Scientist: The target is an archaeal disaggregatase related repeat protein: MNRIFWIVAMTALLGTTAEAFDLTGDWEAEGADFYIRQVNDTIWWYGENSAEEPTWTSVACGTVEGDTVSVNWADVPKGNATIMGTAVLKVISEDELQLVDQTGGFGGEDWEGLKLLRINRGF

The starting nanobody, numbered sequentially rather than by an antibody scheme, is: QVQLVESGGGLVQAGGSLRLSCAASERTSSILTMGWFRQAPGKEREFVAAISLSSGRTDYADSVKGRFTISRDNNKNTISLQMNSLKPEDTAVYYCAAGERFGTSRNDEYYQHWGQGTQVTVSS

In silico complex, binder last:
């Protein structure tokens, strides 16, 4: 097989399908780390403001449909916070998620500026 | 533990001014947002103003817009609330709050740390 066939195969792959990324990994936002697990179209995450003595911790569960992540999230007792709501994120790239909607205070009044940036793949 | 210390409260006549300050302890390097809430006797605690320590964005309750100004120090460990044109309805205990979450919020459950409060009394 020559190099031309490999180039065509890669071009066809890139040109014909929507990019689907495995979102499993470690992610960060300003003042927070998120640990995401994706299994098929189901997504789970754990978030915290600090690894040592977090003042808030949060869990979420939801789905990935195309480039859209939709979760229900809630604070849990390891931290001292008690808010809950929803979040919708757009997959911008394999290493960037953009918050595009929320309820309950995910990102507060400045939520439109909230991004998650991948640190690593985790496992 | 984070400790917040308010100062600057007191008694003032209607139309007067007061400046509140809130200093955060050295263990506050993770603080992203600070603000003020107030509580009058027999009433629920209500939002007054908040500021993002990273962006400097501010938010105000409608009842205080144009009269109150929240600001942060350059060192970002202290915030102030300049209160002008005070009314008897502004009489309350004023609480400093600090959050370790991105963004400001009017919801007091958003904030992880609270001061003990400072009394503001506005007489007619």
């Amino acid at each position: 097989m020559n190099r031309i066939f490999w180039i065509v195969a890669m071009t066809a792959l890139l040109g014909t399908t929507a990019e689907a990324f495995d979102l499993t990994g470690d992610w960060e936002a300003e003042g927070a780390d998120f640990y995401i697990r994706q299994v098929n179209d189901t997504i789970w995450w754990y978030g915290e403001n600090s690894a040592e003595e977090p003042t808030w911790t949060s869990v979420a569960c939801g789905t990935v449909e195309g480039d859209t992540v939709s979760v229900n999230w809630a604070d849990v007792p390891k931290g001292n916070a008690t808010i809950m709501g929803t979040a919708v994120l757009k997959v911008i790239s394999e290493d960037e998620l953009q918050l595009v909607d929320q309820t309950g205070g995910f990102g507060g009044e400045d939520w439109e500026g909230l991004k998650l940036l991948r640190i690593n793949r985790g496992f | 533990q984070v400790q917040l210390v308010e100062s600057g409260g007191g008694l003032v006549q209607a139309g007067g001014s007061l400046r509140l300050s809130c200093a955060a302890s050295e263990r506050t390097s993770s603080i992203l947002t600070m603000g003020w809430f107030r509580q009058a006797p027999g009433k629920e605690r209500e939002f007054v103003a908040a500021i993002s320590l990273s962006s400097g964005r501010t938010d105000y309750a409608d009842s205080v817009k144009g009269r109150f100004t929240i600001s942060r120090d350059n060192n970002k460990n202290t915030i102030s609330l300049q209160m002008n044109s005070l009314k008897p309805e502004d009489t309350a205990v004023y609480y400093c709050a600090a959050g370790e979450r991105f963004g400001t919020s009017r919801n007091d459950e958003y904030y992880q740390h609270w001061g003990q409060g400072t009394q503001v009394t506005v007489s007619s």

What is the site like?

Colleague: It is mostly target loops, including acidic Glu30, Glu109 and Asp110, polar Thr55, hydrophobic Ile83 and several glycines. Strands supply Asn49, Trp56 and Asp75. All structures and binding effects here come from computation, not measurement.

Scientist: Binder Arg101, in CDR3, lies against target Trp56 and Ile83 and salt-bridges Asp75. In which direction does Arg101His push binding?

Colleague: Sharply downward, in the prediction, with no reliable pose. Histidine is shorter and mostly neutral, so it probably cannot replace that bridge.

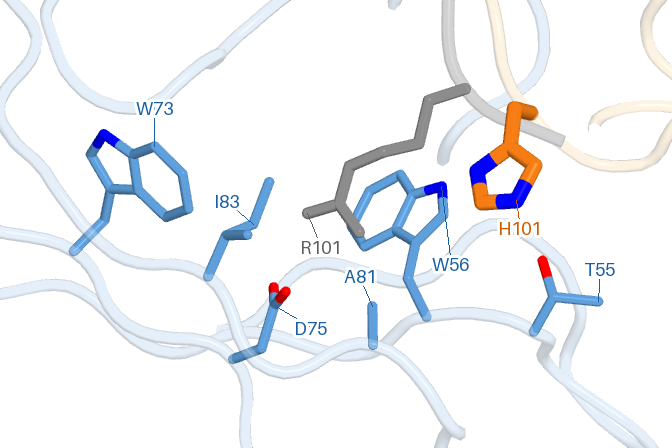
Arg101His near target Trp56, Asp75 and Ile83, with the old side chain gray, the new orange and the target blue. Only one of the repeated predictions is pictured each time, with dashes for its possible hydrogen bonds; the text goes by what most predictions agree on, which may be fewer bonds.

Scientist: Binder Asp59 sits near target Glu109, Glu100 hydrogen-bonds target Asn49, Thr55 and Trp56, and Tyr110 bonds to target Gly105 and Gly108. I need to at least match the baseline, our best design so far. Does Asp59Lys+Glu100Gly+Tyr110Trp clear that bar?

Colleague: No, it is predicted to fall far short. Its placement is uncertain, but losing Glu100's side-chain bonds or fitting a larger ring may outweigh any relief of charge repulsion.

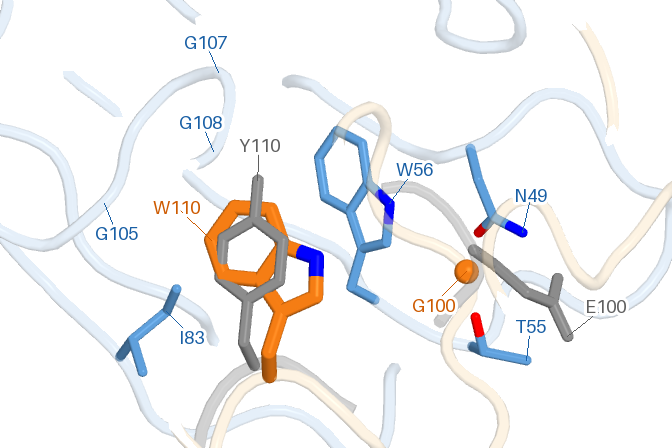
Tyr110Trp and Glu100Gly near target Asn49, Thr55 and Ile83.

Scientist: Binder Leu32, in CDR1, only grazes target Glu30 and Gly31. Would you expect Leu32Asn to loosen the hold?

Colleague: Yes, the modelled hold loosens greatly, and no clear pose emerges. Such faint contacts don't explain that; perhaps leucine supports the binder's own loops.

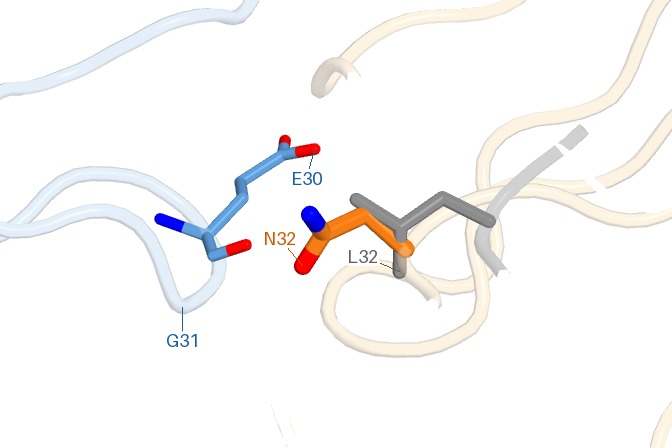
Leu32Asn beside target Glu30 and Gly31.

Scientist: In CDR2, binder Ser54 hydrogen-bonds target Glu30 and Arg57 salt-bridges target Asp110, while CDR3's His113 brushes target Thr55. Is binding preserved, improved or reduced following Ser54His+Arg57Ser+His113Ser?

Colleague: Predicted binding is greatly reduced, with no dependable pose. Disturbing both CDR2 contacts may contribute, but no mutation is isolated.

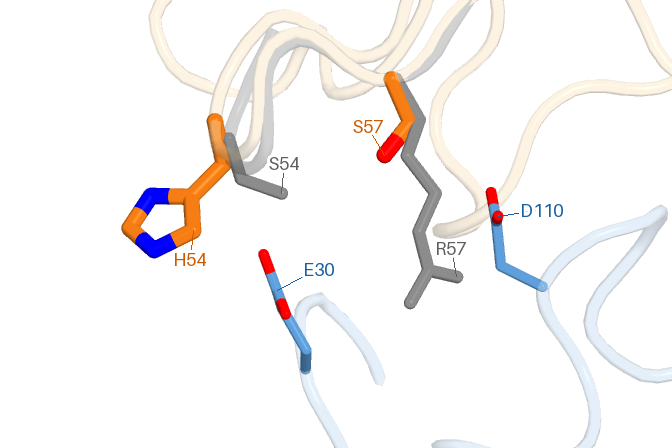
Ser54His and Arg57Ser, overlaid on the earlier pose, near target Glu30 and Asp110.

Scientist: Arg57Ser+Glu100Asp+Tyr110Phe alters that salt bridge and the binder's bonds to target Asn49, Thr55, Gly105 and Gly108. Which way does binding move?

Colleague: Its predicted strength stays about level, so the start remains the baseline. Binder Asp100 still bonds to target Thr55 and Trp56, Phe110 rests on target Gly108, and Ser57 grazes target Asp110. The bridge and tyrosine hydroxyl seem dispensable here.

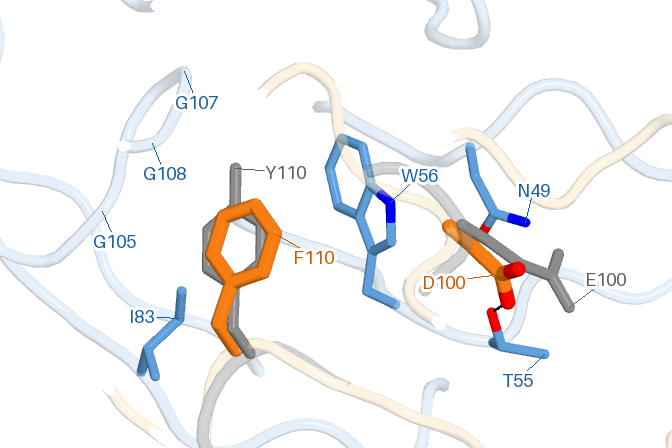
Glu100Asp and Tyr110Phe near target Asn49, Thr55 and Gly108.

Scientist: Binder Phe102 nestles among target Glu30, Gly107, Asp110, Gly113 and Leu114, and Gly103 skims target Gly107 and Asp110. Is Glu100Asp+Phe102Leu+Gly103Phe at least as good as the baseline?

Colleague: No, it is computed to be far worse, without a settled pose. Binder Asp100 was tolerated earlier, so I suspect the lost ring at 102 or the bulk at 103.

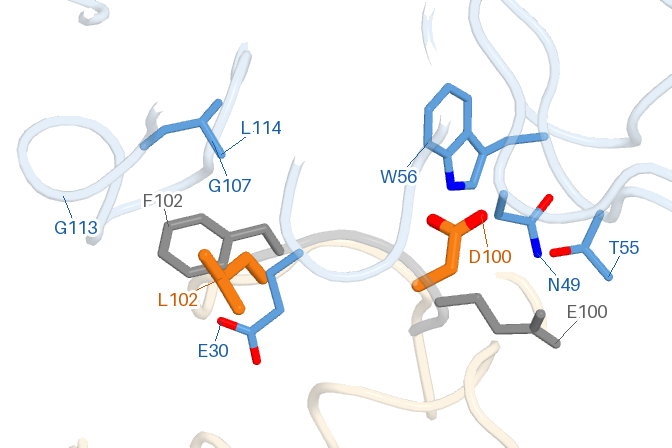
Phe102Leu and Glu100Asp, overlaid on the earlier pose, near target Thr55, Gly107 and Leu114.

Scientist: The binder's Glu109 hardly reaches target Thr82 and Ile83, Tyr110 covers target Ile83, Gly105 and Gly108, and Gln112 meets target Thr55. Would Glu109Gly+Tyr110Phe+Gln112Glu loosen the hold?

Colleague: No, the predicted hold tightens, and this becomes the baseline. Binder Gly109 makes a backbone hydrogen bond with target Thr82, perhaps allowed by glycine's flexibility. Glu112 bonds to target Thr55 and contacts Trp56, Asn80 and Ala81. Phe110 stays on target Ile83, while Thr104 loses its bond to target Asp110.

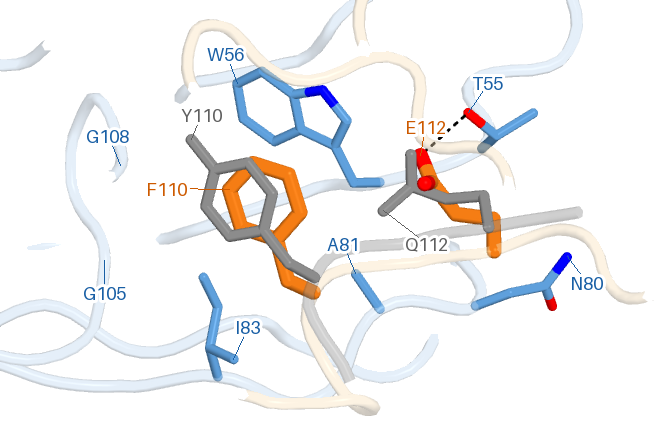
Tyr110Phe and Gln112Glu near target Thr55, Asn80 and Ile83.

Scientist: Binder Leu32 and Gly103 touch the target lightly, and Thr104 pairs backbones with target Glu109. Where does Leu32Thr+Gly103Thr+Thr104Gly push binding?

Colleague: Far downward, by the calculation, leaving the pose unresolved. Moving the glycine may reshape CDR3, and replacing Leu32 was already costly alone.

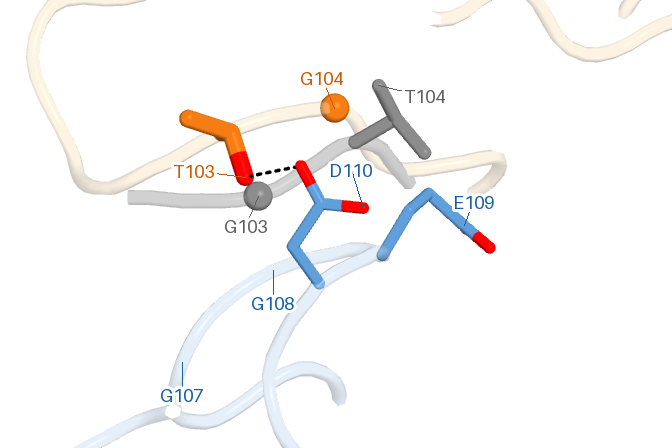
Gly103Thr and Thr104Gly beside target Gly107 through Asp110.

Scientist: Binder Gly99 has no lasting target contact. Does Gly99Ser measure up to the baseline?

Colleague: Yes, it is predicted to surpass it, and is carried forward. Serine makes no lasting contact either, so the interface offers no explanation; it may steady CDR3.

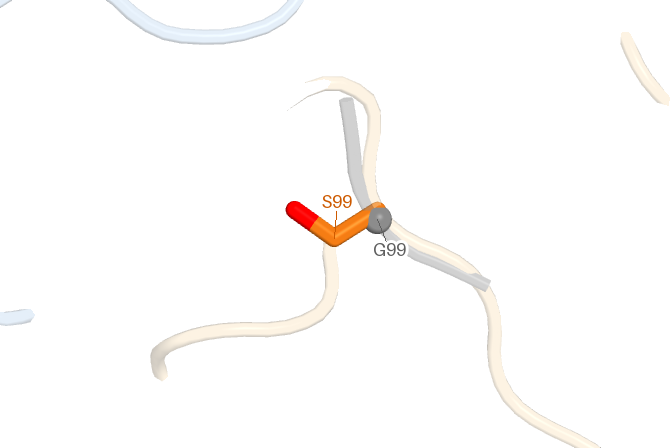
Gly99Ser, with no target residue close enough to draw.

Scientist: Binder Asp108 also lacks a steady target partner. Would Asp108Glu weaken the grip?

Colleague: No, the computed grip is about the same, and the baseline stays. Glutamate keeps the charge and likewise finds no partner.

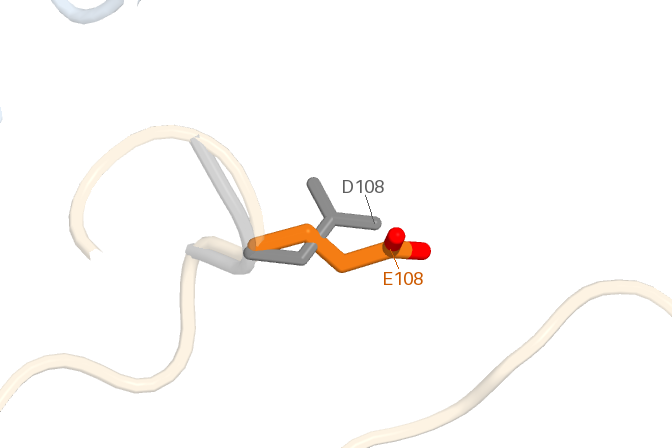
Asp108Glu, with no target residue in drawing range.

Scientist: Binder Glu100 bonds to target Asn49 and Trp56, Gly109 bonds to target Thr82, and Asp108 has no partner. Is binding preserved following Glu100Asp+Asp108Glu+Gly109Glu?

Colleague: No, predicted binding drops heavily, with no trustworthy pose. The first two mutations were tolerated in other variants, which points toward losing Gly109.

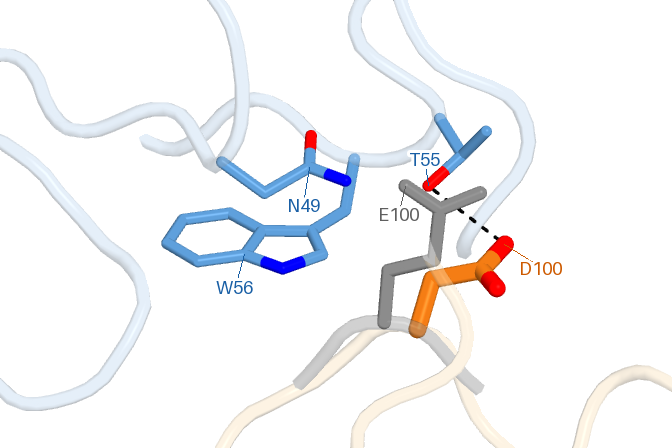
Glu100Asp near target Asn49, Thr55 and Trp56.

Scientist: Binder Arg101 still engages target Trp56, Asp75 and Ile83. Which way does Arg101Gly send binding?

Colleague: Steeply downward in the model, with no convincing placement. Like histidine, glycine presumably lacks the reach and charge this spot needs.

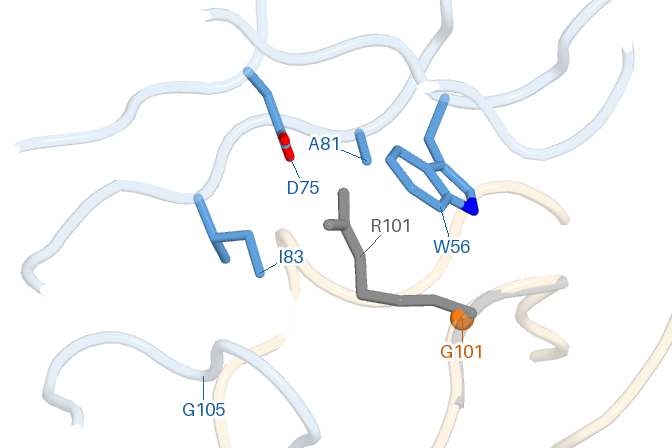
Arg101Gly, overlaid on the earlier pose, near target Trp56, Asp75 and Ile83.

Scientist: Binder Ser54 bonds to target Glu30, while Asn107 and Phe110 lean on target Ile83. Does Ser54Asp+Asn107Arg+Phe110Leu clear the bar?

Colleague: No, its predicted binding falls far short. Binder Arg107 and Leu110 keep contact with target Ile83, and Arg107 bonds to target Gly104's backbone. However, Asp54 puts a negative charge beside target Glu30. That repulsion, or the lost ring at 110, may be responsible.

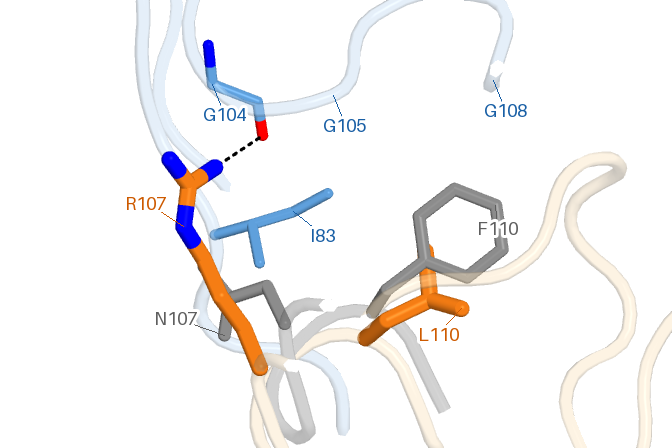
Asn107Arg and Phe110Leu near target Ile83 and Gly104.

Scientist: Ser54Ala+Phe102Tyr+Gly109Ser changes the binder residues bonded to target Glu30 and Thr82, plus the ring against target Leu114. Would the hold loosen?

Colleague: Yes, it is expected to loosen. Binder Tyr102 keeps phenylalanine's contacts, but Ala54 and Ser109 lose those hydrogen bonds, which is the likelier cause.

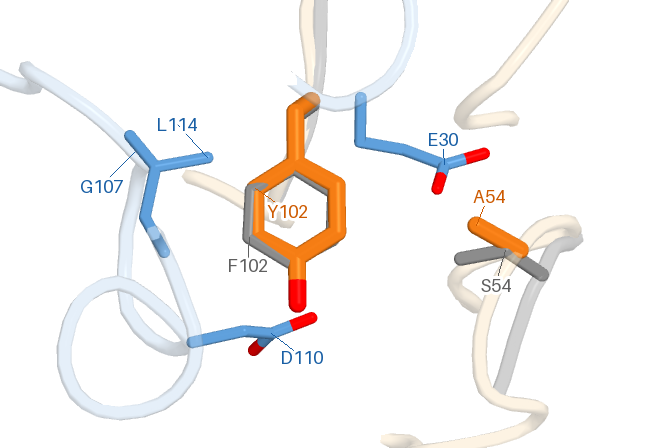
Phe102Tyr and Ser54Ala near target Glu30, Asp110 and Leu114.

Scientist: Binder Ser55 brushes target Asp110, Arg57 salt-bridges it, and Ser105 has no stable contact. Is binding preserved, improved or reduced after Ser55Tyr+Arg57Tyr+Ser105Lys?

Colleague: Greatly reduced, the prediction says, and the pose is unclear. Serine was tolerated at 57 earlier, so crowding by two rings seems more plausible than charge loss alone.

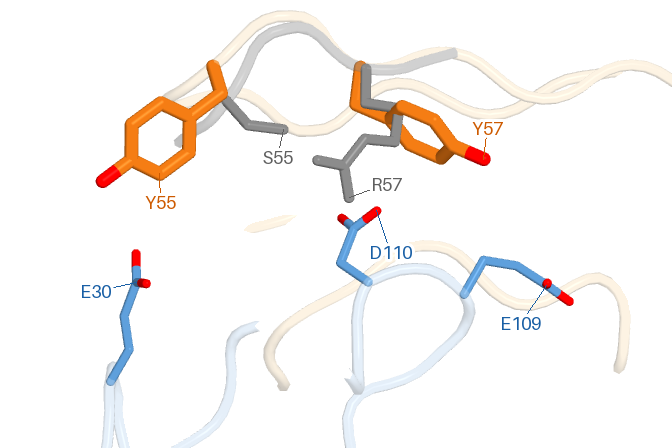
Arg57Tyr and Ser55Tyr, overlaid on the earlier pose, near target Glu30, Glu109 and Asp110.

Scientist: Binder Ser29 and Arg106 lack steady target contacts, and Phe110 lies on target Ile83. In which direction does Ser29Asp+Arg106Ser+Phe110Tyr push binding?

Colleague: Upward, as modelled, giving a new baseline. Binder Tyr110 adds contact with target Gly108, while Asp29 and Ser106 remain unengaged. Elsewhere, binder Arg27 bonds to target Glu53's backbone, Ser55 bonds to target Asp110, and Arg57 bridges target Glu109 instead of Asp110. The loops may have resettled, though no single mutation can be credited.

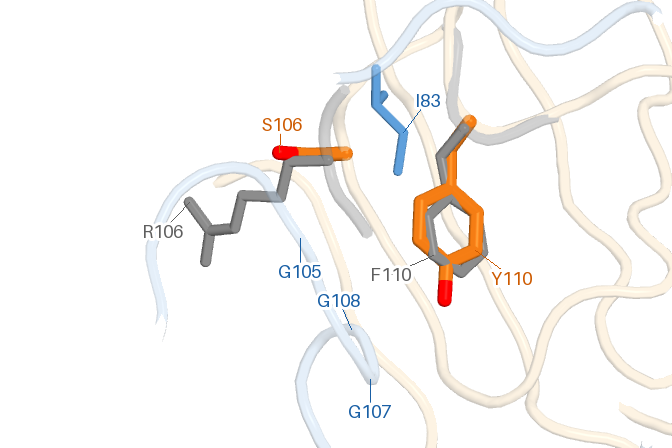
Phe110Tyr and Arg106Ser, shown with target Ile83 and Gly108.

Scientist: Binder Arg57 and Arg101 now pair with target Glu109 and Asp75, and Gly103 skims target Gly107, Gly108 and Asp110. Does Arg57Tyr+Arg101Tyr+Gly103Ser at least match the baseline?

Colleague: No, it is predicted to be far weaker, with no firm pose. Losing Arg101 could suffice, judging by its single mutations.

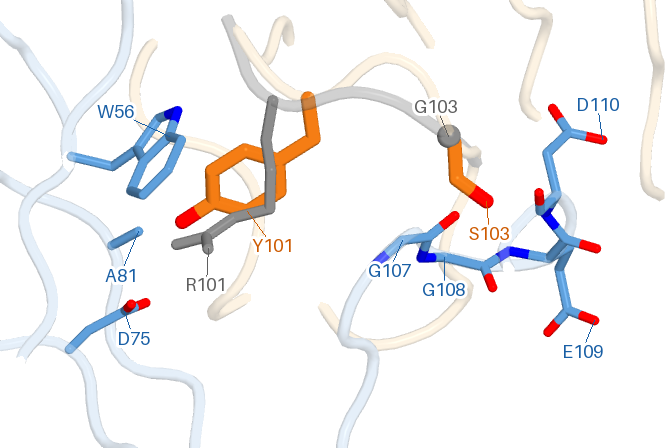
Arg101Tyr and Gly103Ser, overlaid on the earlier pose, near target Trp56, Asp75 and Gly107.

Scientist: Binder Arg27 bonds to target Glu53, Leu32 grazes target Glu30 and Gly31, and Tyr111 has no regular partner. Would you expect Arg27Ala+Leu32Val+Tyr111Met to loosen the hold?

Colleague: Yes, the computed hold is much looser. Binder Ala27 and Val32 lose contact, and Met111 only brushes target Asn80. Bonds from binder Ser55 to target Asp110 and Glu100 to target Trp56 also vanish, suggesting a wider shift of the loops.

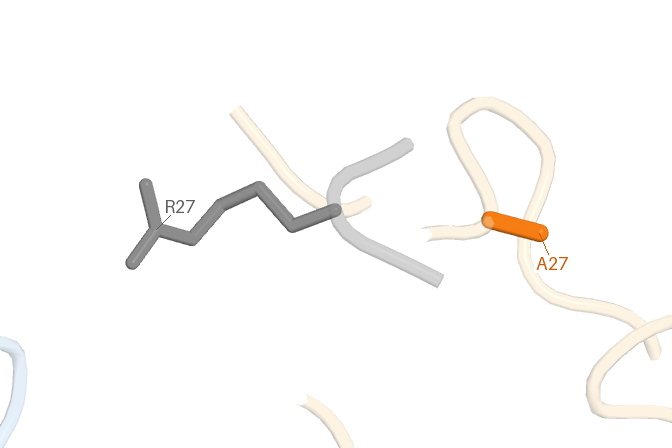
Arg27Ala, with the old binder overlaid on the new pose and no target residue near enough to draw.

Scientist: Which design is best overall?

Colleague: The one carrying Ser29Asp+Gly99Ser+Arg106Ser+Glu109Gly+Gln112Glu, with Tyr110 restored. Its interface is confidently modelled, and its predicted binding is far better than the start's: QVQLVESGGGLVQAGGSLRLSCAASERTDSILTMGWFRQAPGKEREFVAAISLSSGRTDYADSVKGRFTISRDNNKNTISLQMNSLKPEDTAVYYCAASERFGTSSNDGYYEHWGQGTQVTVSS

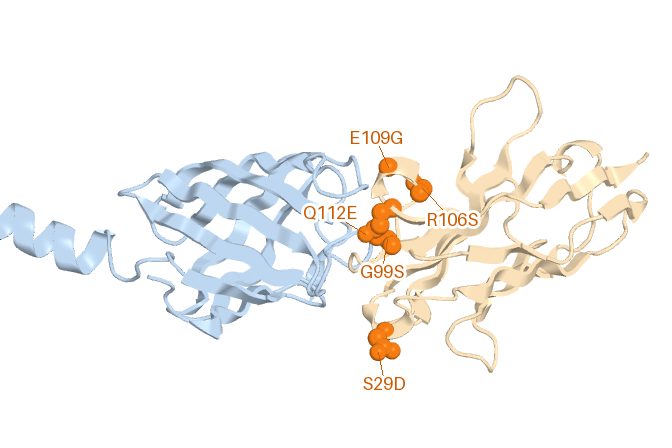
The final complex, target pale blue and binder pale orange, with side chains changed from the start as orange spheres.

Scientist: So what does this target want from a binder?

Colleague: The predictions favor an interface led by CDR3. Binder Arg101 supplies a long, positive side chain across target Trp56 and Ile83 to Asp75. Acids at binder 100 and 112 hydrogen-bond target Thr55, aromatic rings at 102 and 110 cover target Leu114 and Ile83, and Gly109 pairs with target Thr82's backbone. Binder Ser99 appears to help indirectly, while Arg27, Ser55 and Arg57 add polar contacts.

They disfavor replacing binder Arg101 or Leu32, despite the leucine's slight contact. Less certainly, because those mutations came in groups, they disfavor side chains at 103 and 109, and bulky rings or added negative charge where CDR2 meets the target's acidic loops.